Side-chain requirements of a nanobody directed at a bacterial AMP-binding enzyme

The starting design was a 124-residue nanobody that sat against helices, strands and loops of a bacterial AMP-binding enzyme, using its three CDRs and part of its framework. All structures and binding effects described here were computed rather than measured, and may be mistaken.

Target sequence: PEGRLIVEGRSKDVINRGGEKIPVEEIENLLLGHPLIRDVALVALADELLGERSCACVLAHGEQVDLASINAWLRERGLAAYKLPDRLQVLREFPLTRLGKVNRKALAEQVLAL

Starting design: QVQLVESGGSLVQPGGSLRLSCAASGRTFSIILVGWFRQAPGKEREFVAAINWEGDYANYADSAKGRFTLSRDNTKNTVYLQMNSLKPDDTAVYYCAARGPRKDREYFYGFDYWGQGTQVTVSS

Backbone model:
Amino acid sequence: PEGRLIVEGRSKDVINRGGEKIPVEEIENLLLGHPLIRDVALVALADELLGERSCACVLAHGEQVDLASINAWLRERGLAAYKLPDRLQVLREFPLTRLGKVNRKALAEQVLAL
Amino acid sequence: QVQLVESGGSLVQPGGSLRLSCAASGRTFSIILVGWFRQAPGKEREFVAAINWEGDYANYADSAKGRFTLSRDNTKNTVYLQMNSLKPDDTAVYYCAARGPRKDREYFYGFDYWGQGTQVTVSS
């Protein structure tokens, strides 16, 4: 009851992209070394064809970040092509839960509504 | 477990140049990215530039492009910010910051380590 962990917005460990298991933490850690990226959350977006697609949601130090450039960064650091994010969304801030944690569910919903 | 010490801040005339240094010590093997930020009185801290720890890729805020250059000495744990064509608007305390591996994916992740800052003043 009162001791339960509140996991609203907790990140998924794996995105299931058409049967391919996309490791969320691995990709986020690689992106955190990118000089344009202030923070990142890789989220699953519901997709009619694949079940899920991945979106890299980034807080950036400018507006020069695009999908091709972050995918090149990831490939240069050894990420297999099938693991590359399907979309990039640059944001000013991430939505938070009541506990002040990044709300990844709300983030995915927000991105899908765009 | 990582310490950052900035140096090189000074008073300069408009149009002048200044080179800031950020010396890292401690567990520097964990650093993946180094950035420079600045904060003028009464304003929010703003991003100036960042360079990956390997030193081969740097990015700059619009206000710094074409005037500032980041570099890293491969033989030292030091990052340099060369600032040219300085303007009064560049007056600020400049902070070096470093990012290591993420600690908690559930929270915002920024920079883990911050220096104490070095004052740059551009006035005639």
């Amino acid at each position: 009851p009162e001791g339960r962990l509140i996991v609203e917005g907790r990140s998924k460990d794996v995105i299931n992209r058409g049967g391919e298991k996309i490791p969320v933490e691995e990709i986020e850690n690689l992106l955190l070394g990118h000089p344009l990226i202030r923070d990142v959350a890789l989220v699953a977006l519901a997709d009619e064809l694949l079940g899920e697609r991945s979106c890299a949601c980034v807080l950036a130090h400018g507006e020069q970040v695009d999908l091709a450039s972050i995918n090149a960064w990831l490939r240069e650091r050894g990420l297999a092509a099938y693991k590359l994010p399907d979309r990039l969304q640059v944001l000013r801030e991430f939505p938070l839960t009541r506990l002040g944690k990044v709300n990844r569910k709300a983030l995915a919903e927000q991105v899908l509504a765009l | 477990q990582v310490q950052l010490v900035e140096s090189g801040g000074s008073l300069v005339q408009p149009g002048g140049s200044l080179r800031l240094s950020c010396a890292a010590s401690g567990r520097t093997f964990s650093i993946i990215l180094v950035g420079w930020f600045r904060q003028a009185p009464g304003k929010e801290r703003e991003f100036v530039a960042a360079i990956n720890w390997e030193g081969d890729y740097a990015n700059y805020a619009d206000s710094a492009k074409g005037r500032f250059t980041l570099s890293r000495d491969n033989t030292k744990n030091t990052v340099y910010l060369q600032m040219n064509s300085l303007k009064p608007d560049d007056t600020a305390v400049y902070y070096c910051a470093a990012r290591g591996p993420r600690k908690d994916r559930e929270y915002f992740y920024g920079f883990d380590y911050w220096g104490q800052g070095t004052q740059v003043t551009v006035s005639s």

Numbering is sequential along each chain and follows no antibody scheme. CDR1 and CDR2 covered the target's Leu32 to Leu36 and Trp73, while framework residues Phe37 and Phe47 met its His61. In CDR3, Arg99 hydrogen-bonded to the target's backbone, and Arg102 and Arg105 reached an acidic patch comprising the target's Asp13, Glu28 and Asp39. Each variant was made from the best design so far, termed the working design.

The first variant, Y57H with Y107L, scored level with the start and was not kept. His57 retained the target's Pro35 and Trp73 but lost His34, and Leu107 lay against the target's Lys101 as tyrosine had. Neither tyrosine appeared essential.

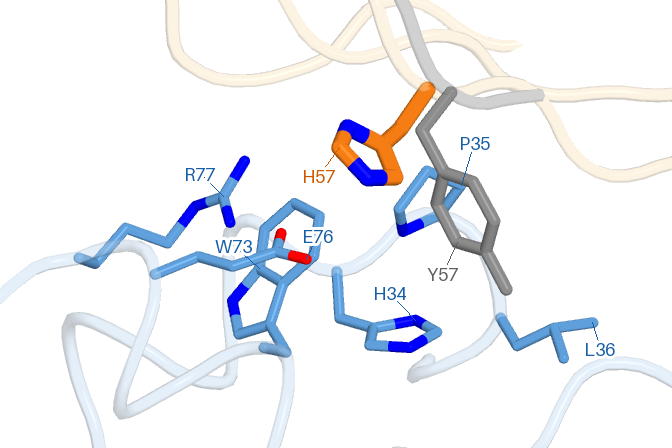
Y57H near the target's His34, Pro35 and Trp73, with the old side chain gray, the new one orange and target residues blue. Dashes in these pictures mark polar contacts in a single prediction; only those that persist from model to model count as bonds in the text.

L33Y with Y109L underperformed in silico. Leu33 had rested on the target's Pro35, and Tyr109 on its Leu32, with a backbone hydrogen bond to its Asp39. The variant could not be placed reliably, and neither mutation could be blamed individually.

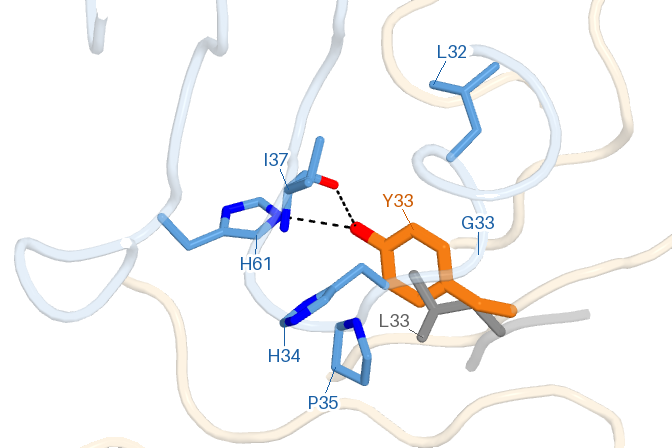
L33Y beside the target's Gly33, His34 and Pro35.

Y57G left the score essentially unchanged. Removing this CDR2 ring gave up most packing against the target's His34, Pro35 and Trp73, but the binder's Asn52 gained a possibly compensating hydrogen bond to the backbone of target Gly33.

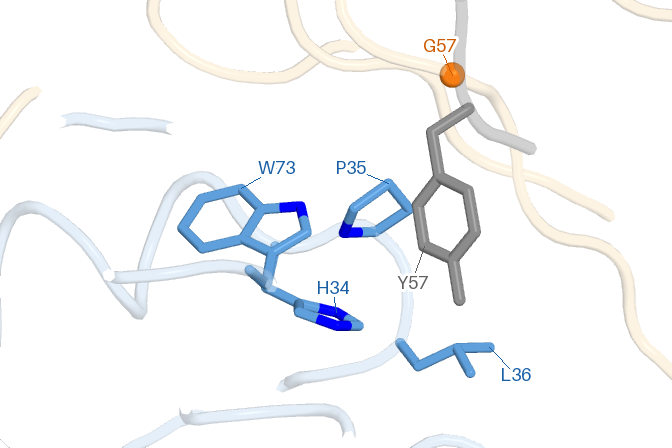
Y57G with the target's His34, Pro35 and Trp73.

I51Q, also in CDR2, scored about the same as the start, which remained the working design. Both side chains only grazed the target's Pro35, suggesting a peripheral position.

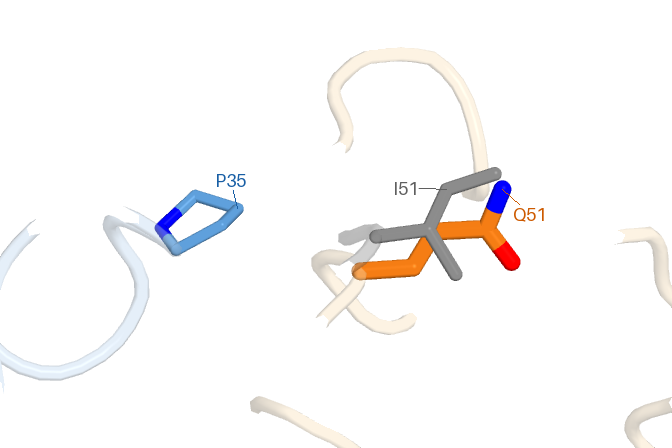
I51Q and the target's Pro35.

F111Y in CDR3 outperformed the start in silico and became the working design. The ring gained a hydroxyl but still only brushed the target's His61, so the contacts did not explain the gain.

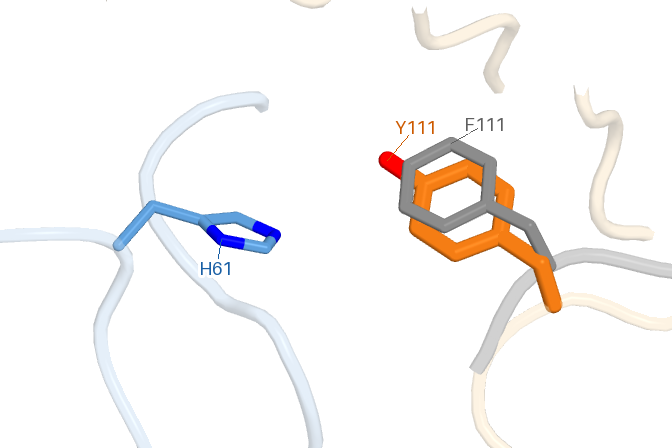
F111Y and the target's His61.

R99T with Y109R scored far below the working design and gave no dependable pose. Arg99 had hydrogen-bonded to the backbone of the target's Leu32, Ile37 and Arg38, whereas Tyr109 now only skimmed its Asp39. Threonine was probably too short to replace arginine, although the mutations were not separated here.

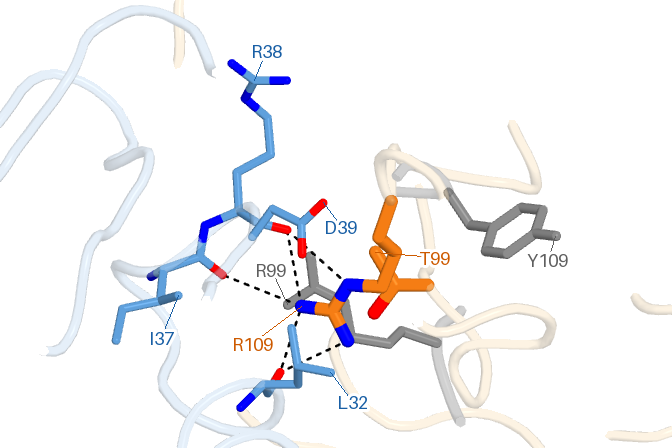
R99T and Y109R among the target's Leu32, Ile37, Arg38 and Asp39.

P101L was inferior by the score. Leucine packed against the target's Asn29, which proline had scarcely reached, but the binder's Arg102 lost its bonds to target Glu28 and Val40, and its Asp56 lost a salt bridge to target Arg77. Replacing the rigid proline may have shifted CDR3.

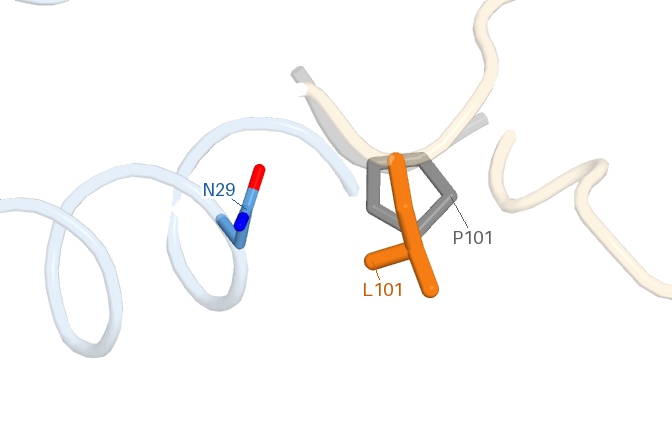
P101L next to the target's Asn29.

Together, R102N and F108Y underperformed by a wide margin in silico. Arg102 had formed salt bridges with the target's Glu28 and Asp39, and Phe108 had lain against its Asp39 and Leu59. Neither replacement held a lasting contact; the lost charge, the added hydroxyl or both could have been responsible.

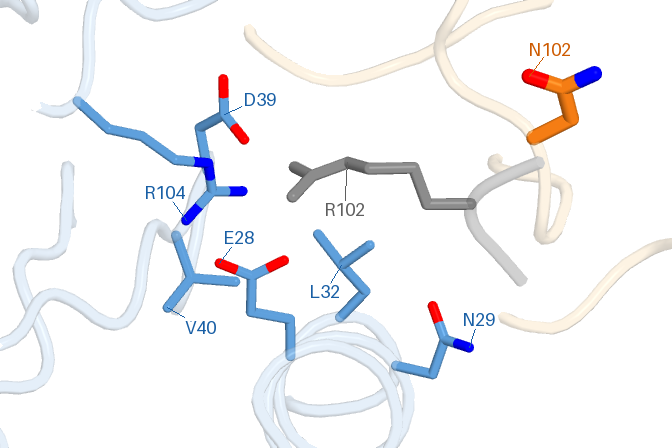
R102N with the target's Glu28, Asn29, Asp39 and Val40.

R99D alone scored far below the working design, and its placement was uncertain. Aspartate cannot donate the hydrogen bonds that arginine had offered the target's backbone, and its charge would probably be unwelcome near the target's Asp39.

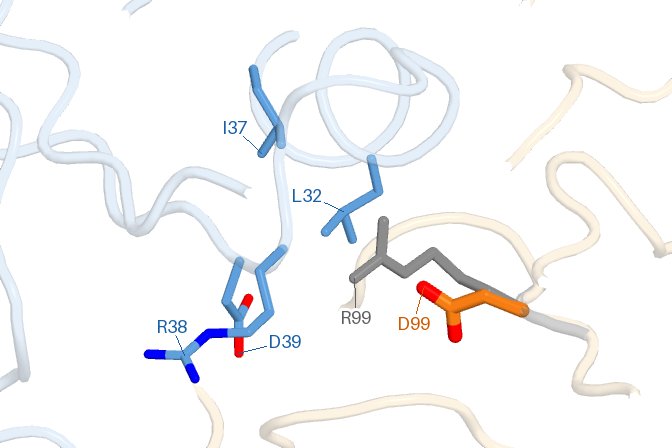
R99D, laid onto the earlier design's pose, with the target's Leu32, Ile37, Arg38 and Asp39.

The combination of I32V, D56G and R99K was superior by the score and was carried forward. Lys99 kept the hydrogen bond to the backbone of target Arg38, Val32 drew back from target Leu32 and Gly33, and Gly56 gave up the bridge to target Arg77. The binder's Phe47 and Asn52 gained contacts with the target's Leu36 and Gly33, respectively, while its Arg102 released target Asp39 and Val40. Smaller side chains may have let the nanobody settle differently, but no single mutation could be credited.

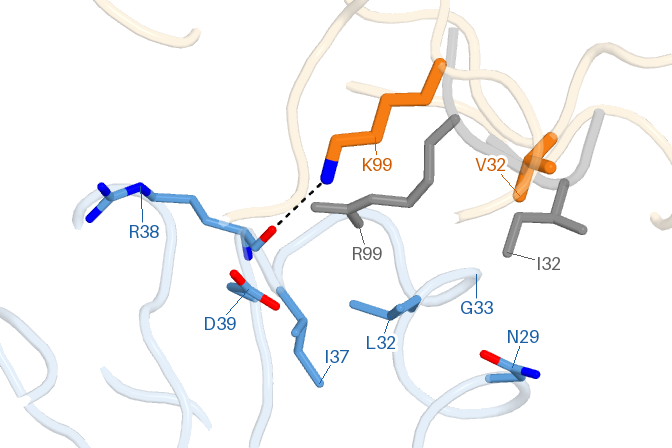
R99K and I32V near the target's Leu32, Gly33 and Arg38.

N59D with Y107D was far inferior by the score, with no trustworthy pose. Asn59 had packed against the target's Pro35 and Leu36, and Tyr107 against its Lys101. Burying a carboxylate is costly, which may have mattered at either site.

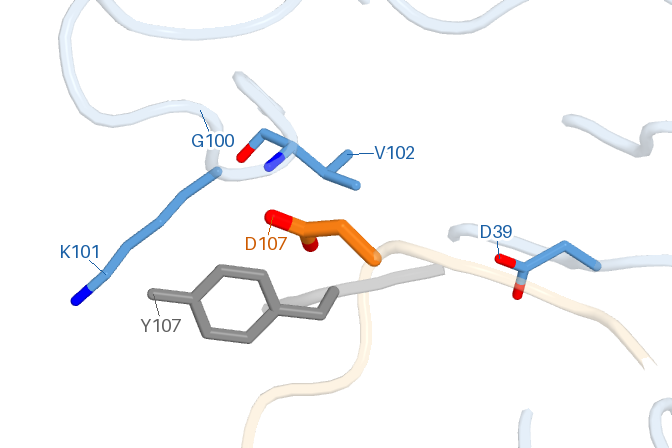
Y107D, laid onto the earlier design's pose, near the target's Asp39 and Lys101.

Y109R alone scored on a par with the working design and was not retained. Packing on the target's Leu32 disappeared, but the bond from the binder's backbone to target Asp39 survived. This tolerance pointed to R99T as the likelier liability in the earlier pair, although the background had changed.

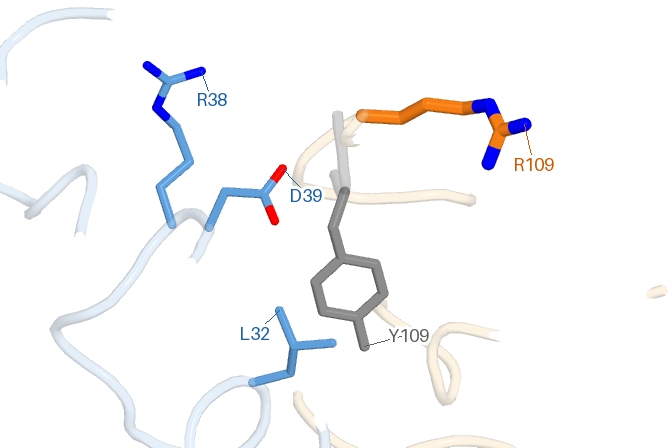
Y109R beside the target's Leu32, Arg38 and Asp39.

Pairing N59I with R105Y gave a variant that scored far below the working design and could not be confidently positioned. Tyrosine could not reproduce the salt bridges from Arg105 to the target's Asp13 and Glu28, and branched Ile59 may also have fitted poorly against its Pro35 and Leu36.

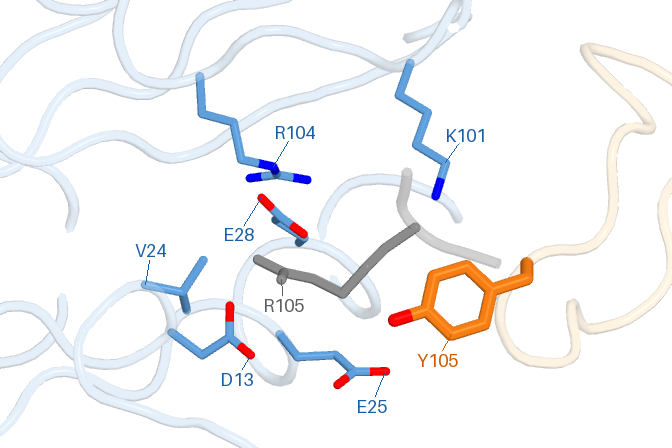
R105Y, laid onto the earlier design's pose, with the target's Asp13, Glu25 and Glu28.

N59D with R102Q underperformed severely in silico, leaving no reliable pose. Glutamine removed the charge that had paired Arg102 with the target's Glu28. However, both variants containing N59D had fared badly, so an acid beside the target's nonpolar Pro35 and Leu36 was also suspect.

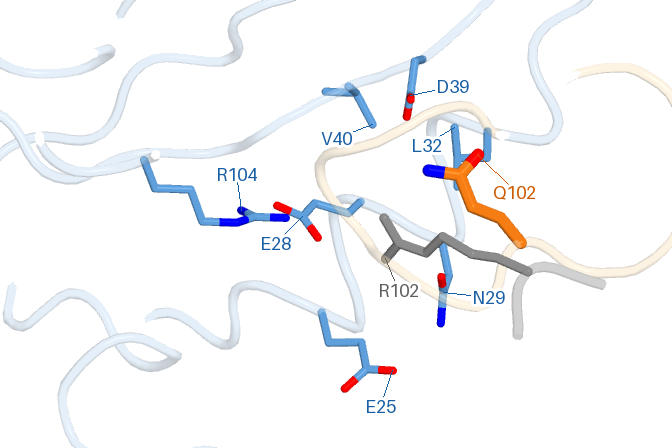
R102Q, laid onto the earlier design's pose, with the target's Glu28, Asn29 and Asp39.

Y57E with N59A scored above the working design and replaced it. Glu57 kept contact with the target's Trp73, and Ala59 preserved the packing on its Pro35 and Leu36. Framework residues Tyr60 and Asp62 gained hydrogen bonds to the target's Gln64. A small nonpolar residue at position 59 may have allowed a closer approach, though neither mutation was tested alone.

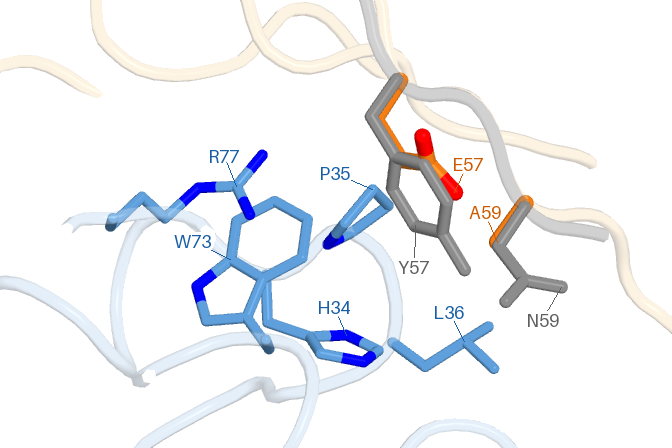
Y57E and N59A with the target's Pro35, Leu36 and Trp73.

In this new background, P101L made no clear difference to the score and was not adopted. Leucine again reached the target's Asn29, and contacts gained around target Leu32 apparently offset losses at Leu36 and Gln64. This time the binder's Arg102 kept its salt bridge, perhaps explaining the milder result.

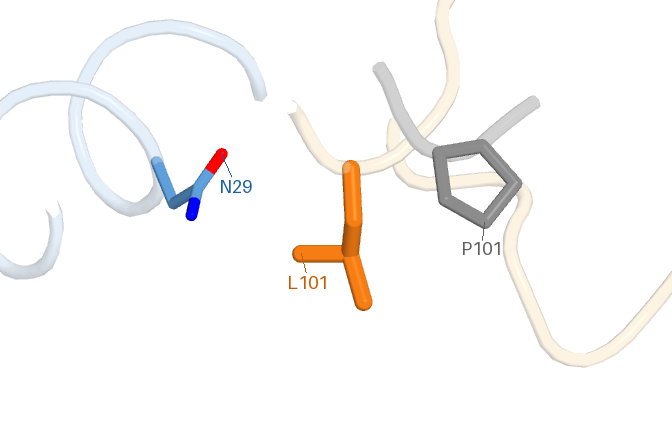
P101L and the target's Asn29.

R105G underperformed in silico. Glycine only grazed the target's Lys101, forfeiting the salt bridges to its Asp13 and Glu28 and the packing on Glu25. As a single mutation, it suggested that the arginine was useful despite lying near the target's like-charged Arg104.

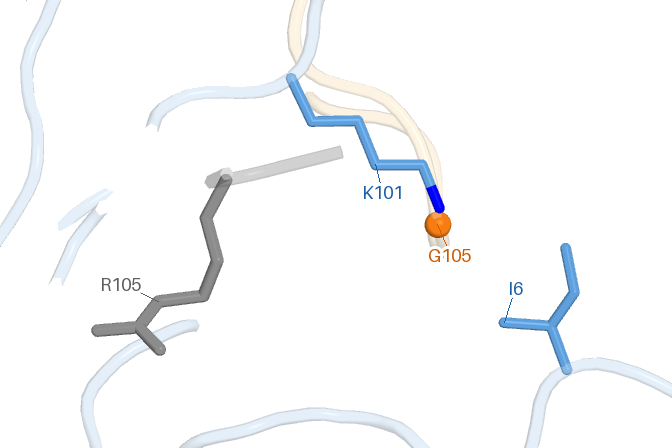
R105G, with the old binder laid onto the new pose, near the target's Ile6 and Lys101.

The best design overall carried I32V, D56G, Y57E, N59A, R99K and F111Y. It scored far above the start, and its interface was predicted with confidence.

Final design: QVQLVESGGSLVQPGGSLRLSCAASGRTFSIVLVGWFRQAPGKEREFVAAINWEGGEAAYADSAKGRFTLSRDNTKNTVYLQMNSLKPDDTAVYYCAAKGPRKDREYFYGYDYWGQGTQVTVSS

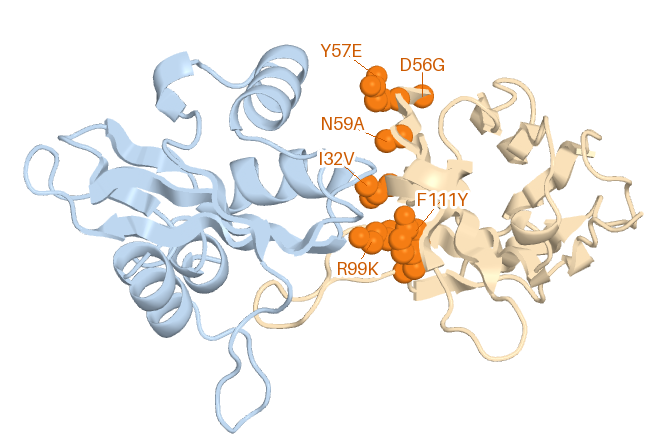
The final complex, with the target pale blue, the binder pale orange and side chains that differ from the start as orange spheres.

Overall, the predictions favored long, positively charged side chains in CDR3: lysine or arginine at position 99 to bond with the target's backbone at Arg38, and arginines at 102 and 105 facing the acidic patch around its Glu28. Every variant that removed one of these charges scored lower. Alongside them, the best design kept Glu106 against the target's Lys101 and Val102, and Phe108 against its Leu59.

Around the target's Pro35 and Leu36, the favored design placed compact nonpolar residues (Leu33, Ala50 and Ala59), with framework phenylalanines on target His61 and polar framework residues on target Gln64. Binder positions 51, 57 and 109 tolerated change, and tyrosine was preferred at 111 for no evident reason. The predictions argued chiefly against short, neutral or acidic replacements at 99, 102 and 105. More tentatively, since these were seen only in pairs, they disfavored aspartate at 59 or 107, isoleucine at 59, and tyrosine at 33 or 108.